Antibody variants against an HMA domain-containing protein

The antibody covers a patch of an HMA domain-containing protein where a helix runs through a short loop into a strand. The surface is rich in acidic side chains, with glycines and alanines between them that leave the backbone within reach.

The target sequence is: MTVTTYRVEGMTCGHCVSSVTSEVSKIEGVTGVNVDLTAKLVTVTSGAALDDTAVGAAVDEAGYELAGRVEARDDDAAGAEKAGACCGSGGCS

The starting Fv, with its heavy and light variable domains, is: VH: QVQLVQSGAEVKKPGASVKVSCKASGYNFSWSFIHWVRQAPGQGLEWMGYIYPSTGAAKYNEKFKGKATMTSDTSASTAYMELSSLRSDDTAVYYCARLARSPELGTYWGQGTTVTVSS VL: DIVMTQSPSTLSASVGDRVTITCKASQSIDTRLAWYQQKPGKAPKLLISDATSLQSGVPSRFSGSGSGTEFTLTISSLQPDDFATYFCQQQDLSNPTFGQGTKLEIK

A model of the two together, with the target as the first chain:
Amino acid sequence: MTVTTYRVEGMTCGHCVSSVTSEVSKIEGVTGVNVDLTAKLVTVTSGAALDDTAVGAAVDEAGYELAGRVEARDDDAAGAEKAGACCGSGGCS
Amino acid sequence: QVQLVQSGAEVKKPGASVKVSCKASGYNFSWSFIHWVRQAPGQGLEWMGYIYPSTGAAKYNEKFKGKATMTSDTSASTAYMELSSLRSDDTAVYYCARLARSPELGTYWGQGTTVTVSS
Amino acid sequence: DIVMTQSPSTLSASVGDRVTITCKASQSIDTRLAWYQQKPGKAPKLLISDATSLQSGVPSRFSGSGSGTEFTLTISSLQPDDFATYFCQQQDLSNPTFGQGTKLEIK
């Protein structure tokens, strides 16, 4: 099971949740889609690693656009309180 | 402001090749599809394929497999389409385009590149 | 591929006329259809997306309707600037296809 998070541009209203979810769920192997409108993030749960082209195509079909992929860094947070770095828990400044 | 600016007109002889460029600005080039569309004189629009710059993946209309090669250079924000083994029926205007369903993202076309193939 | 068939191929009309152009898809595309206007020597200009959504800056005399397999572009009162060629496009962006075009000419 793989969890991949993408930044998405153009998501400015509530209907984008259903549109993005519908299109991304059509990708083979996708088992879950979470859309965070405030953060402009789409998190995809899948059985195997996702093809960024396929995700890009699905988001584009929904009317939006990928802006990048977010890498998770939770495993290296042990004893590391580095305030200047972005981490998976989201406390960056 | 989103803008797609294409390379200038080309005149080629049969059997030659041509490489058309499409320089993008005003948006996130790496994560946006660039489509290529041709229009022969007096004819309609034909989708040729796309390139996705972040992965380098291209998808081709079956009609143009072996004829067209689509690439990109993310450092230059430029997409390319190369046409090989040119024939007179490859004479057309070639457009690059950023297509979208949603008006919020917008749809943008390059100005077109005329390729003329004549002996 | 989804085949888009426009009718008519050529349409002659006068300023002030109401004109309609139709586009038929070979299979259902829900509302995934765009209309473009193209003038000689220029790139296509998007008029309508998602069958009915008018683009910013496009005059309200343009309207779109339809869903499934049949779609219509209507110009309610033709203006001199509207003489052009019109194309429909089905909006499956993984394999978009275009109608063959309708040339709208002055009568």
């Amino acid at each position: 099971m793989t969890v991949t998070t993408y930044r998405v541009e153009g998501m400015t209203c509530g209907h984008c949740v259903s549109s993005v979810t519908s299109e991304v769920s059509k990708i083979e192997g996708v088992t879950g889609v979470n859309v965070d409108l405030t953060a402009k993030l789409v998190t995809v749960t899948s059985g195997a690693a996702l093809d960024d082209t396929a995700v890009g195509a699905a988001v584009d079909e929904a009317g939006y656009e990928l802006a990048g992929r977010v890498e998770a860094r939770d495993d290296d947070a042990a004893g590391a309180e580095k305030a200047g770095a972005c981490c998976g828990s989201g406390g960056c400044s | 402001q989103v803008q797609l600016v294409q390379s200038g007109a080309e005149v080629k002889k049969p059997g030659a090749s041509v490489k058309v460029s499409c320089k993008a600005s005003g948006y996130n080039f790496s994560w946006s599809f660039i489509h290529w569309v041709r229009q022969a004189p007096g004819q309609g629009l034909e989708w040729m394929g796309y390139i996705y710059p972040s992965t380098g993946a291209a998808k081709y209309n079956e009609k143009f497999k072996g004829k067209a090669t689509m690439t990109s250079d993310t450092s230059a924000s430029t997409a390319y389409m190369e046409l090989s083994s040119l024939r007179s029926d490859d004479t057309a205007v070639y457009y690059c385009a950023r297509l979208a369903r949603s008006p919020e993202l917008g749809t943008y076309w390059g100005q077109g590149t005329t390729v003329t193939v004549s002996s | 591929d989804i085949v888009m068939t426009q009718s008519p191929s050529t349409l002659s009309a006068s300023v002030g006329d109401r004109v309609t152009i139709t586009c038929k898809a070979s299979q259902s595309i829900d509302t995934r259809l765009a209309w473009y206007q193209q003038k000689p020597g220029k790139a296509p200009k998007l008029l309508i997306s998602d069958a009915t959504s008018l683009q910013s800056g496009v005059p309200s005399r343009f309207s779109g309707s339809g869903s499934g397999t049949e779609f219509t572009l209507t110009i309610s009162s033709l203006q001199p600037d509207d003489f052009a060629t019109y194309f429909c496009q089905q909006q499956d962006l993984s394999n978009p296809t275009f109608g063959q075009g309708t040339k709208l000419e002055i009568k």

All structures and changes in binding here come from computational assessment of predicted interfaces, and none is measured. Numbering runs sequentially along each chain, without an antibody numbering scheme.

In the starting model, heavy CDR-H1 spans the target's helix and strand, CDR-H2 sits by target Asp52 and Thr53, and CDR-H3 follows the stretch from target Glu61 to Glu65. The light chain meets the target mainly at Glu61. Each trial modifies the working design, the best so far, and is compared with it.

Trial 1 puts isoleucine in place of light Asp92, in CDR-L3, and predicted affinity falls. The aspartate lies close to target Glu61, so removing its negative charge might be expected to help. But isoleucine only grazes that glutamate, and neighbouring light Leu93 loses its backbone hydrogen bond to it. That loss may outweigh the gains elsewhere, including a salt bridge from heavy Arg101 to target Asp60.

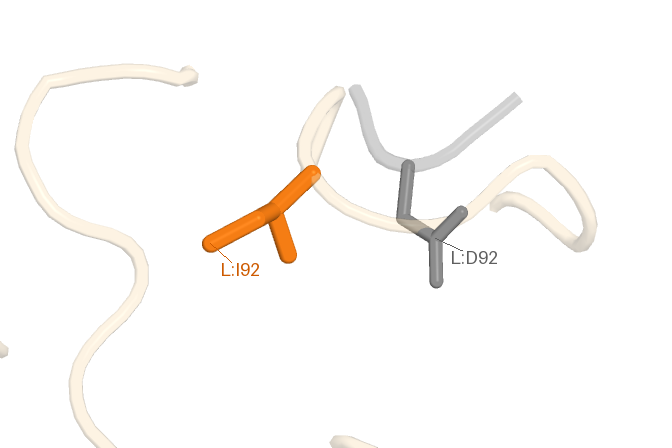
Isoleucine (orange) in place of light Asp92 (gray), with the old binder laid onto the new pose; target residues, blue in these close-ups, are too distant to be drawn here. The close-ups each come from a single predicted structure, whose polar contacts are dashed; only those that persist from model to model count as bonds in the text.

Trial 2 combines threonine in place of heavy Ser30, arginine in place of light Gln55 and alanine in place of light Asp92. Predicted affinity again falls. The first two positions, in CDR-H1 and CDR-L2, have no stable contact with the target before or after. Alanine hardly reaches target Glu61, and the same light Leu93 hydrogen bond disappears, although the three effects cannot be separated.

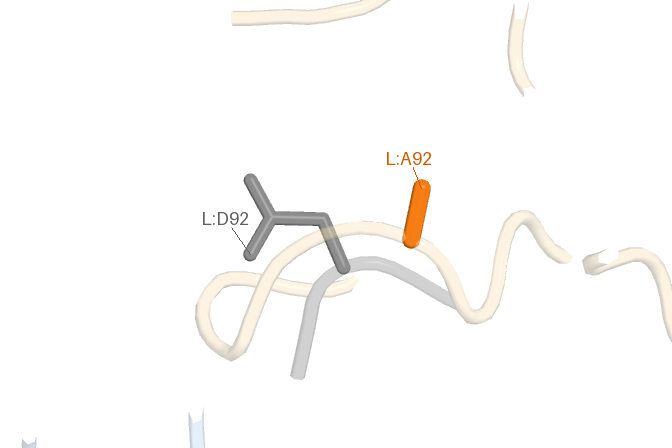
Alanine in place of light Asp92, with the old binder overlaid on the new pose and no target residue near enough to draw.

Trial 3 brings tyrosine in place of heavy Trp31, valine in place of heavy Ala57 and glutamine in place of light Arg32, and predicted affinity falls sharply. Beforehand, the tryptophan rests against target Asp52, Leu66, Ala67 and Gly68, the alanine meets target Thr53, and the arginine forms salt bridges with target Glu23 and Glu61. The variant cannot be placed reliably on the target, so there are no new contacts to interpret.

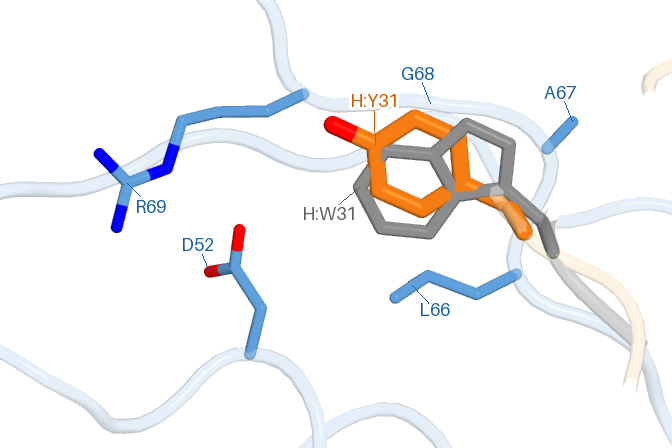
Tyrosine in place of heavy Trp31, with target Asp52 and Leu66 through Arg69.

In trial 4, histidine in place of light Arg32, in CDR-L1, leaves predicted affinity about the same. The salt bridges to target Glu23 and Glu61 go, and histidine makes no lasting contact. Heavy Arg101 now pairs with target Glu61, which may compensate. The starting Fv remains the working design.

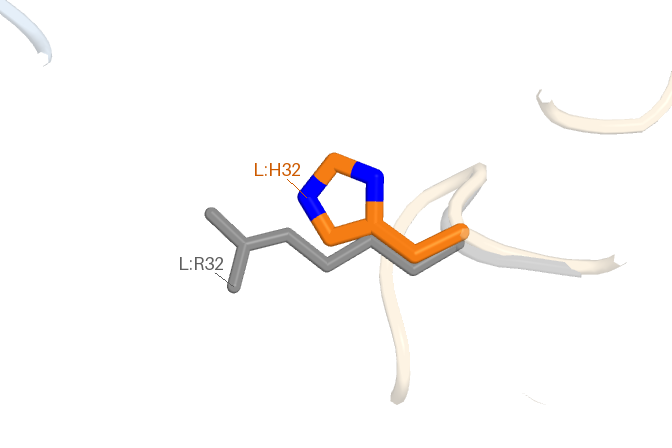
Histidine in place of light Arg32, with the old binder overlaid on the new pose and no target residue in drawing range.

With lysine in place of heavy Ala100 in trial 5, predicted affinity rises. Alanine at this CDR-H3 position does not engage the target, whereas lysine forms salt bridges with target Asp60 and Glu65. Its long, flexible side chain carries a positive charge between the acids of the helix and strand, which probably accounts for the gain. The lysine joins the working design.

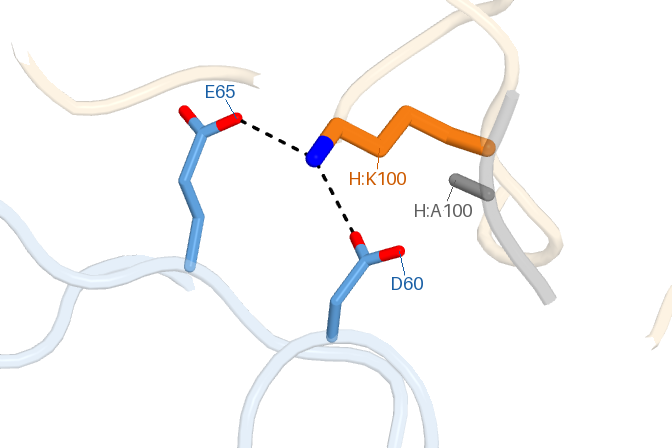
Lysine in place of heavy Ala100, with target Asp60 and Glu65.

Trial 6 puts asparagine in place of light Arg32, and predicted affinity falls steeply. The salt bridges to target Glu23 and Glu61 vanish and the antibody shifts. Heavy Phe33 and Tyr52 find new contacts on the helix, but heavy Asn28 loses its hydrogen bond to the backbone of target Ala67, and heavy Thr55 leaves target Asp52. Since histidine gives up the same salt bridges at no evident cost, albeit before heavy Lys100 is present, the shift may matter more than the charge.

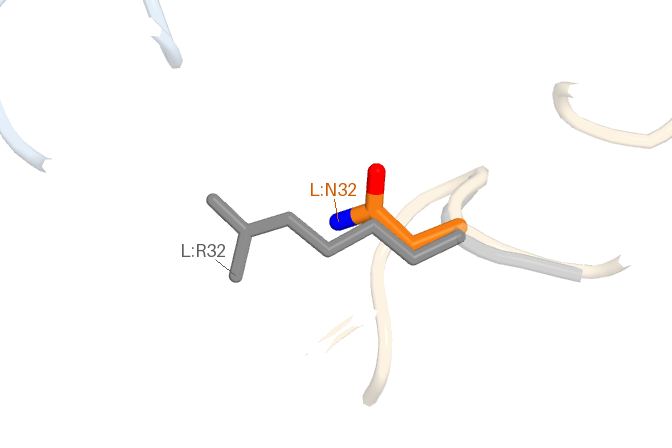
Asparagine in place of light Arg32, with the old binder overlaid on the new pose and no target residue close enough to show.

Leucine in place of heavy Phe33, in trial 7, produces a large fall in predicted affinity. This CDR-H1 ring lies across target Gly56, Ala57 and Asp60, and leucine reaches only the aspartate. The small glycine and alanine leave a shallow face on the helix that seems to suit a flat ring better than a branched chain. Heavy Tyr52 picks up target Gly56, apparently without making up the difference.

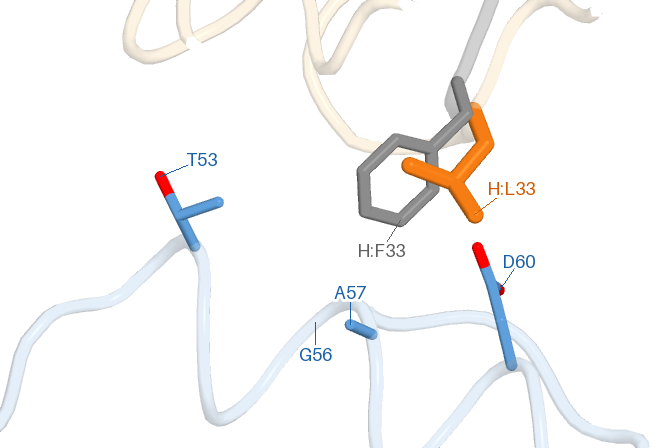
Leucine in place of heavy Phe33, with target Thr53, Gly56, Ala57 and Asp60.

Trial 8 has lysine in place of light Arg32, and predicted affinity is essentially unchanged. Lysine keeps the salt bridge to target Glu61 and drops the one to Glu23, suggesting that the latter adds little. The working design keeps arginine.

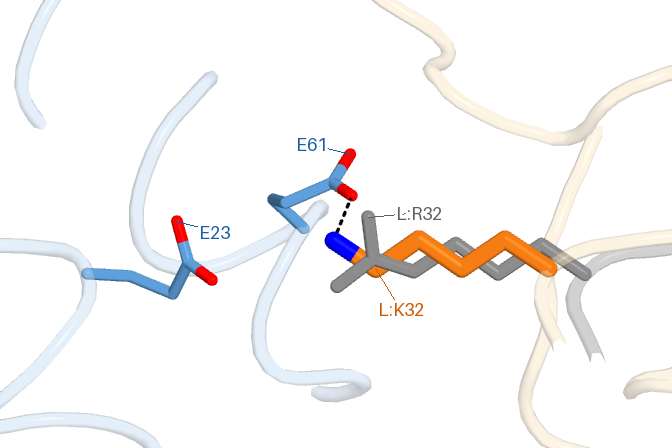
Lysine in place of light Arg32, with target Glu23 and Glu61.

In trial 9, with glutamine in place of heavy Glu104, predicted affinity holds roughly level. This CDR-H3 glutamate only brushes target Gly10 and Thr12, and glutamine has no persistent contact. Even against an acidic target, removing so peripheral a negative charge seems to matter little, and the substitution is not kept.

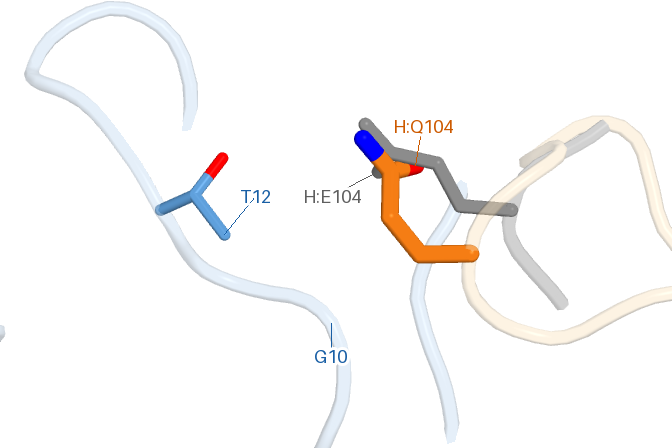
Glutamine in place of heavy Glu104, with target Gly10 and Thr12.

Trial 10 puts leucine in place of heavy Ile34, in CDR-H1, and predicted affinity rises. Neither residue is in regular contact with the target, so the contacts do not explain the result. This position usually points into the antibody's core, where different branching might adjust the loop bearing heavy Trp31 and Phe33, but that is conjecture. The leucine is carried forward alongside heavy Lys100.

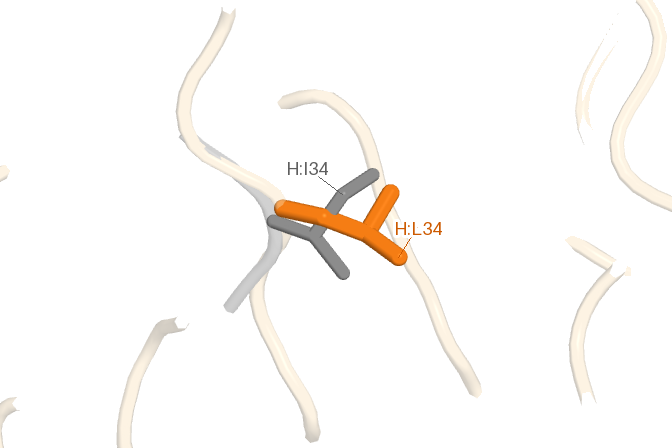
Leucine in place of heavy Ile34, with no target residue near enough to draw.

Trial 11 introduces histidine in place of heavy Thr55, asparagine in place of heavy Arg98 and arginine in place of heavy Lys100. Predicted affinity falls a long way. In CDR-H2, histidine hydrogen-bonds to target Asp52 but gives up the threonine's packing and hydrogen bond with target Thr53. In CDR-H3, the short, neutral asparagine loses the salt bridge to target Glu65, while the new arginine pairs with Glu65 but not Asp60. Poorer charge pairing is a plausible cause, though no substitution is tested alone.

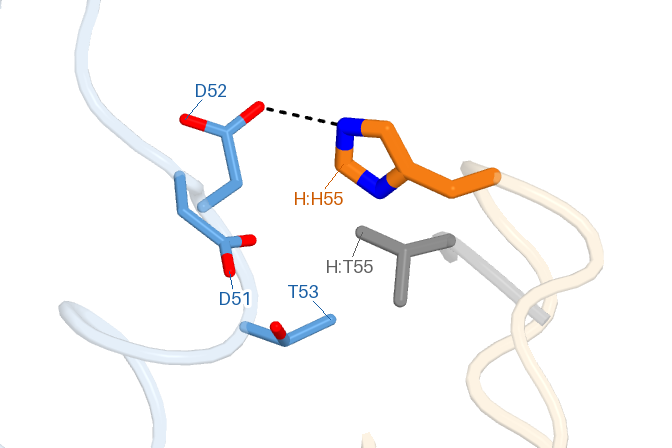
Histidine in place of heavy Thr55, with target Asp51, Asp52 and Thr53.

Trial 12 introduces tyrosine in place of heavy Arg101, asparagine in place of heavy Ser102 and serine in place of light Asp92. Predicted affinity rises. Where arginine hydrogen-bonds to the backbone of target Glu61, tyrosine bonds to that of Glu61, Ala62 and Gly63 and rests against the glycine. Asparagine turns a glancing contact with target Gly63 into packing and a backbone hydrogen bond.

On the light chain, serine takes a negative charge away from target Glu61, Arg32 gains a hydrogen bond to that residue's backbone, and Leu93 settles against target Ala57 and Asp60. A closer fit to the loop and less repulsion may both contribute, but the credit belongs to the set. All three substitutions enter the working design.

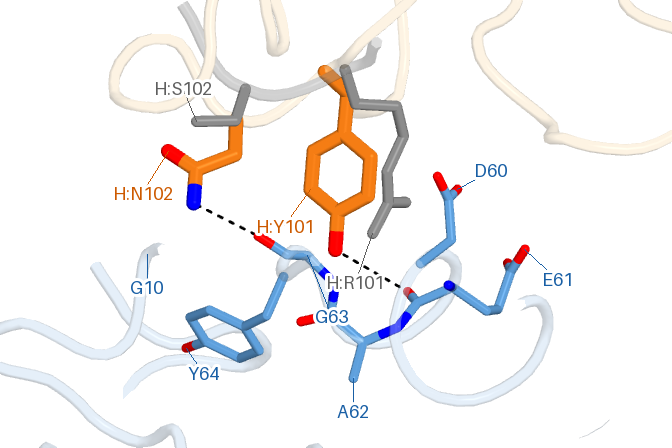
Tyrosine in place of heavy Arg101 and asparagine in place of heavy Ser102, with target Gly10 and Asp60 through Tyr64.

With arginine in place of heavy Trp31 in trial 13, predicted affinity falls sharply. Arginine forms a salt bridge with target Asp52 and still meets Ala67, but the packing against target Leu66 and Gly68 is gone, as is that of heavy Thr55 against target Asp52. A complementary charge appears to be a poor exchange for the broad indole ring.

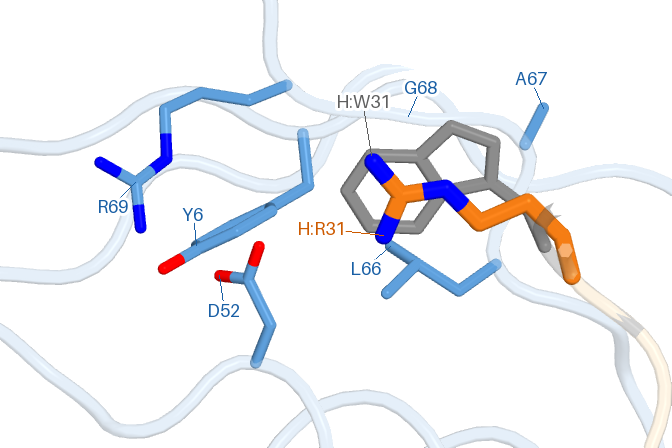
Arginine in place of heavy Trp31, with target Tyr6, Asp52 and Leu66 through Arg69.

Trial 14 puts serine in place of heavy Trp31, and the fall in predicted affinity is again large. Serine only skims target Glu65, Leu66 and Ala67, and heavy Asn28 loses its hydrogen bond to the backbone of target Ala67. Together with the arginine result, this suggests that the strand needs a large, flat surface against it.

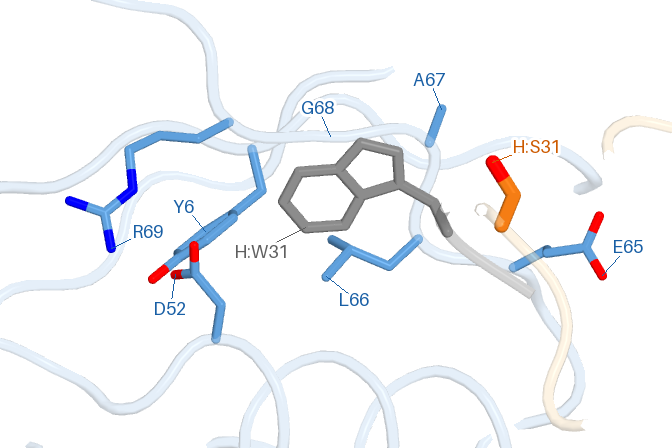
Serine in place of heavy Trp31, with target Tyr6, Asp52 and Glu65 through Arg69.

In trial 15, tyrosine in place of heavy Phe33 makes predicted affinity fall steeply. The ring still covers target Gly56 and Ala57, now touches Thr53, and adds hydrogen bonds to the backbone of Thr53 and Ala57, but it leaves Asp60. The contacts alone hardly explain so large a fall. Perhaps the hydroxyl is costly to bury or displaces the ring; with the leucine result, it points to a close fit for phenylalanine.

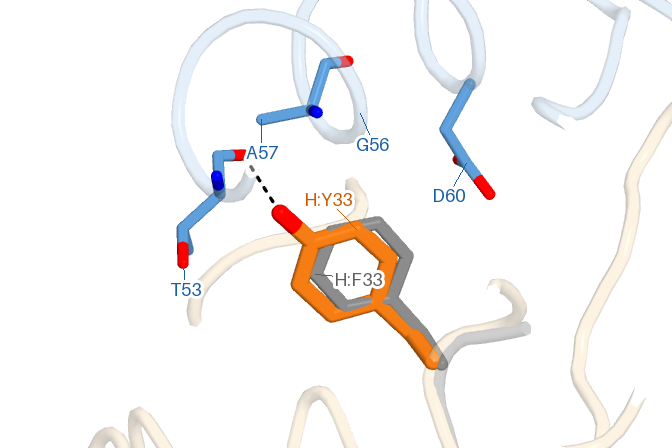
Tyrosine in place of heavy Phe33, with target Thr53, Gly56, Ala57 and Asp60.

Trial 16 puts aspartate in place of heavy Ser32, in CDR-H1, and predicted affinity falls. Serine hydrogen-bonds to target Glu65, whereas aspartate brings a negative charge close to both Asp60 and Glu65. Despite some new packing nearby, heavy Lys100 loses its salt bridge to target Glu65 and heavy Phe33 comes away from target Asp60. Repulsion is the likely cause, and the serine stays.

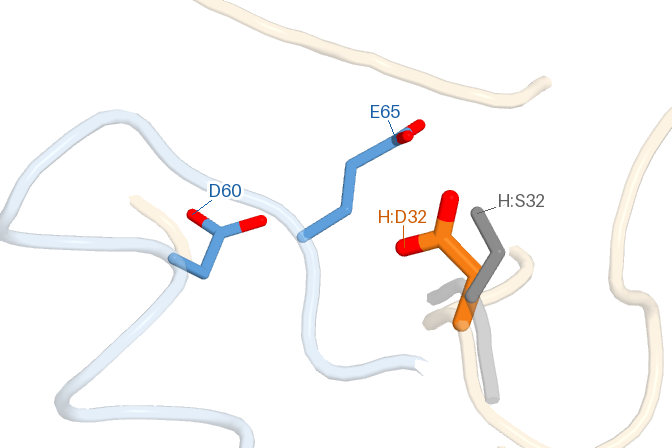
Aspartate in place of heavy Ser32, with target Asp60 and Glu65.

The best design of the series is the one from trial 12, with predicted affinity far above that of the start and a confidently modelled interface. It differs from the starting Fv by heavy Leu34, Lys100, Tyr101 and Asn102, and light Ser92.

Its sequence is: VH: QVQLVQSGAEVKKPGASVKVSCKASGYNFSWSFLHWVRQAPGQGLEWMGYIYPSTGAAKYNEKFKGKATMTSDTSASTAYMELSSLRSDDTAVYYCARLKYNPELGTYWGQGTTVTVSS VL: DIVMTQSPSTLSASVGDRVTITCKASQSIDTRLAWYQQKPGKAPKLLISDATSLQSGVPSRFSGSGSGTEFTLTISSLQPDDFATYFCQQQSLSNPTFGQGTKLEIK

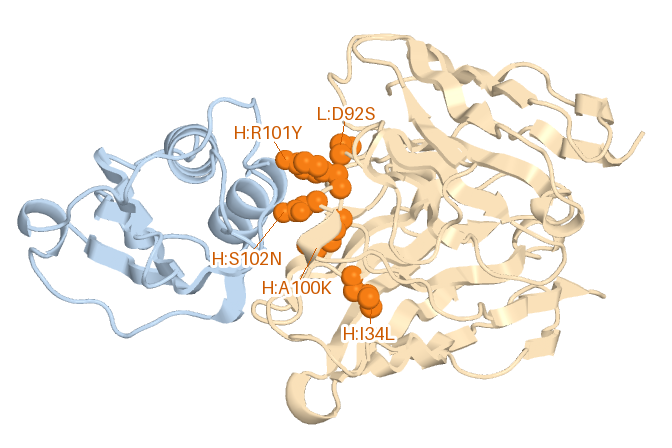
The whole final complex, with the target in pale blue, the antibody in pale orange and the side chains that differ from the start as orange spheres.

Against this target, the predictions favor flat aromatic packing from CDR-H1: tryptophan at heavy 31 over target Leu66 to Gly68, and phenylalanine at heavy 33 over target Gly56, Ala57 and Asp60. Around target Asp60 and Glu65 they favor positive charge and hydrogen-bond donors, most clearly lysine at heavy 100, accompanied by heavy Arg98 and Ser32. Heavy Thr55 meets target Thr53 in the best design, though its role is not isolated. Heavy Tyr101 and Asn102, bonding to the backbone around target Gly63, are favored as a set with light Ser92, and leucine is preferred at heavy 34, behind the interface.

The predictions disfavor a small or charged replacement for heavy Trp31, leucine or tyrosine at heavy 33, an acid at heavy 32 and isoleucine at light 92. Light 32 tolerates lysine or histidine but not asparagine. Acidic as this surface is, positive charge is expected to help where it reaches a carboxylate while leaving the aromatic packing intact.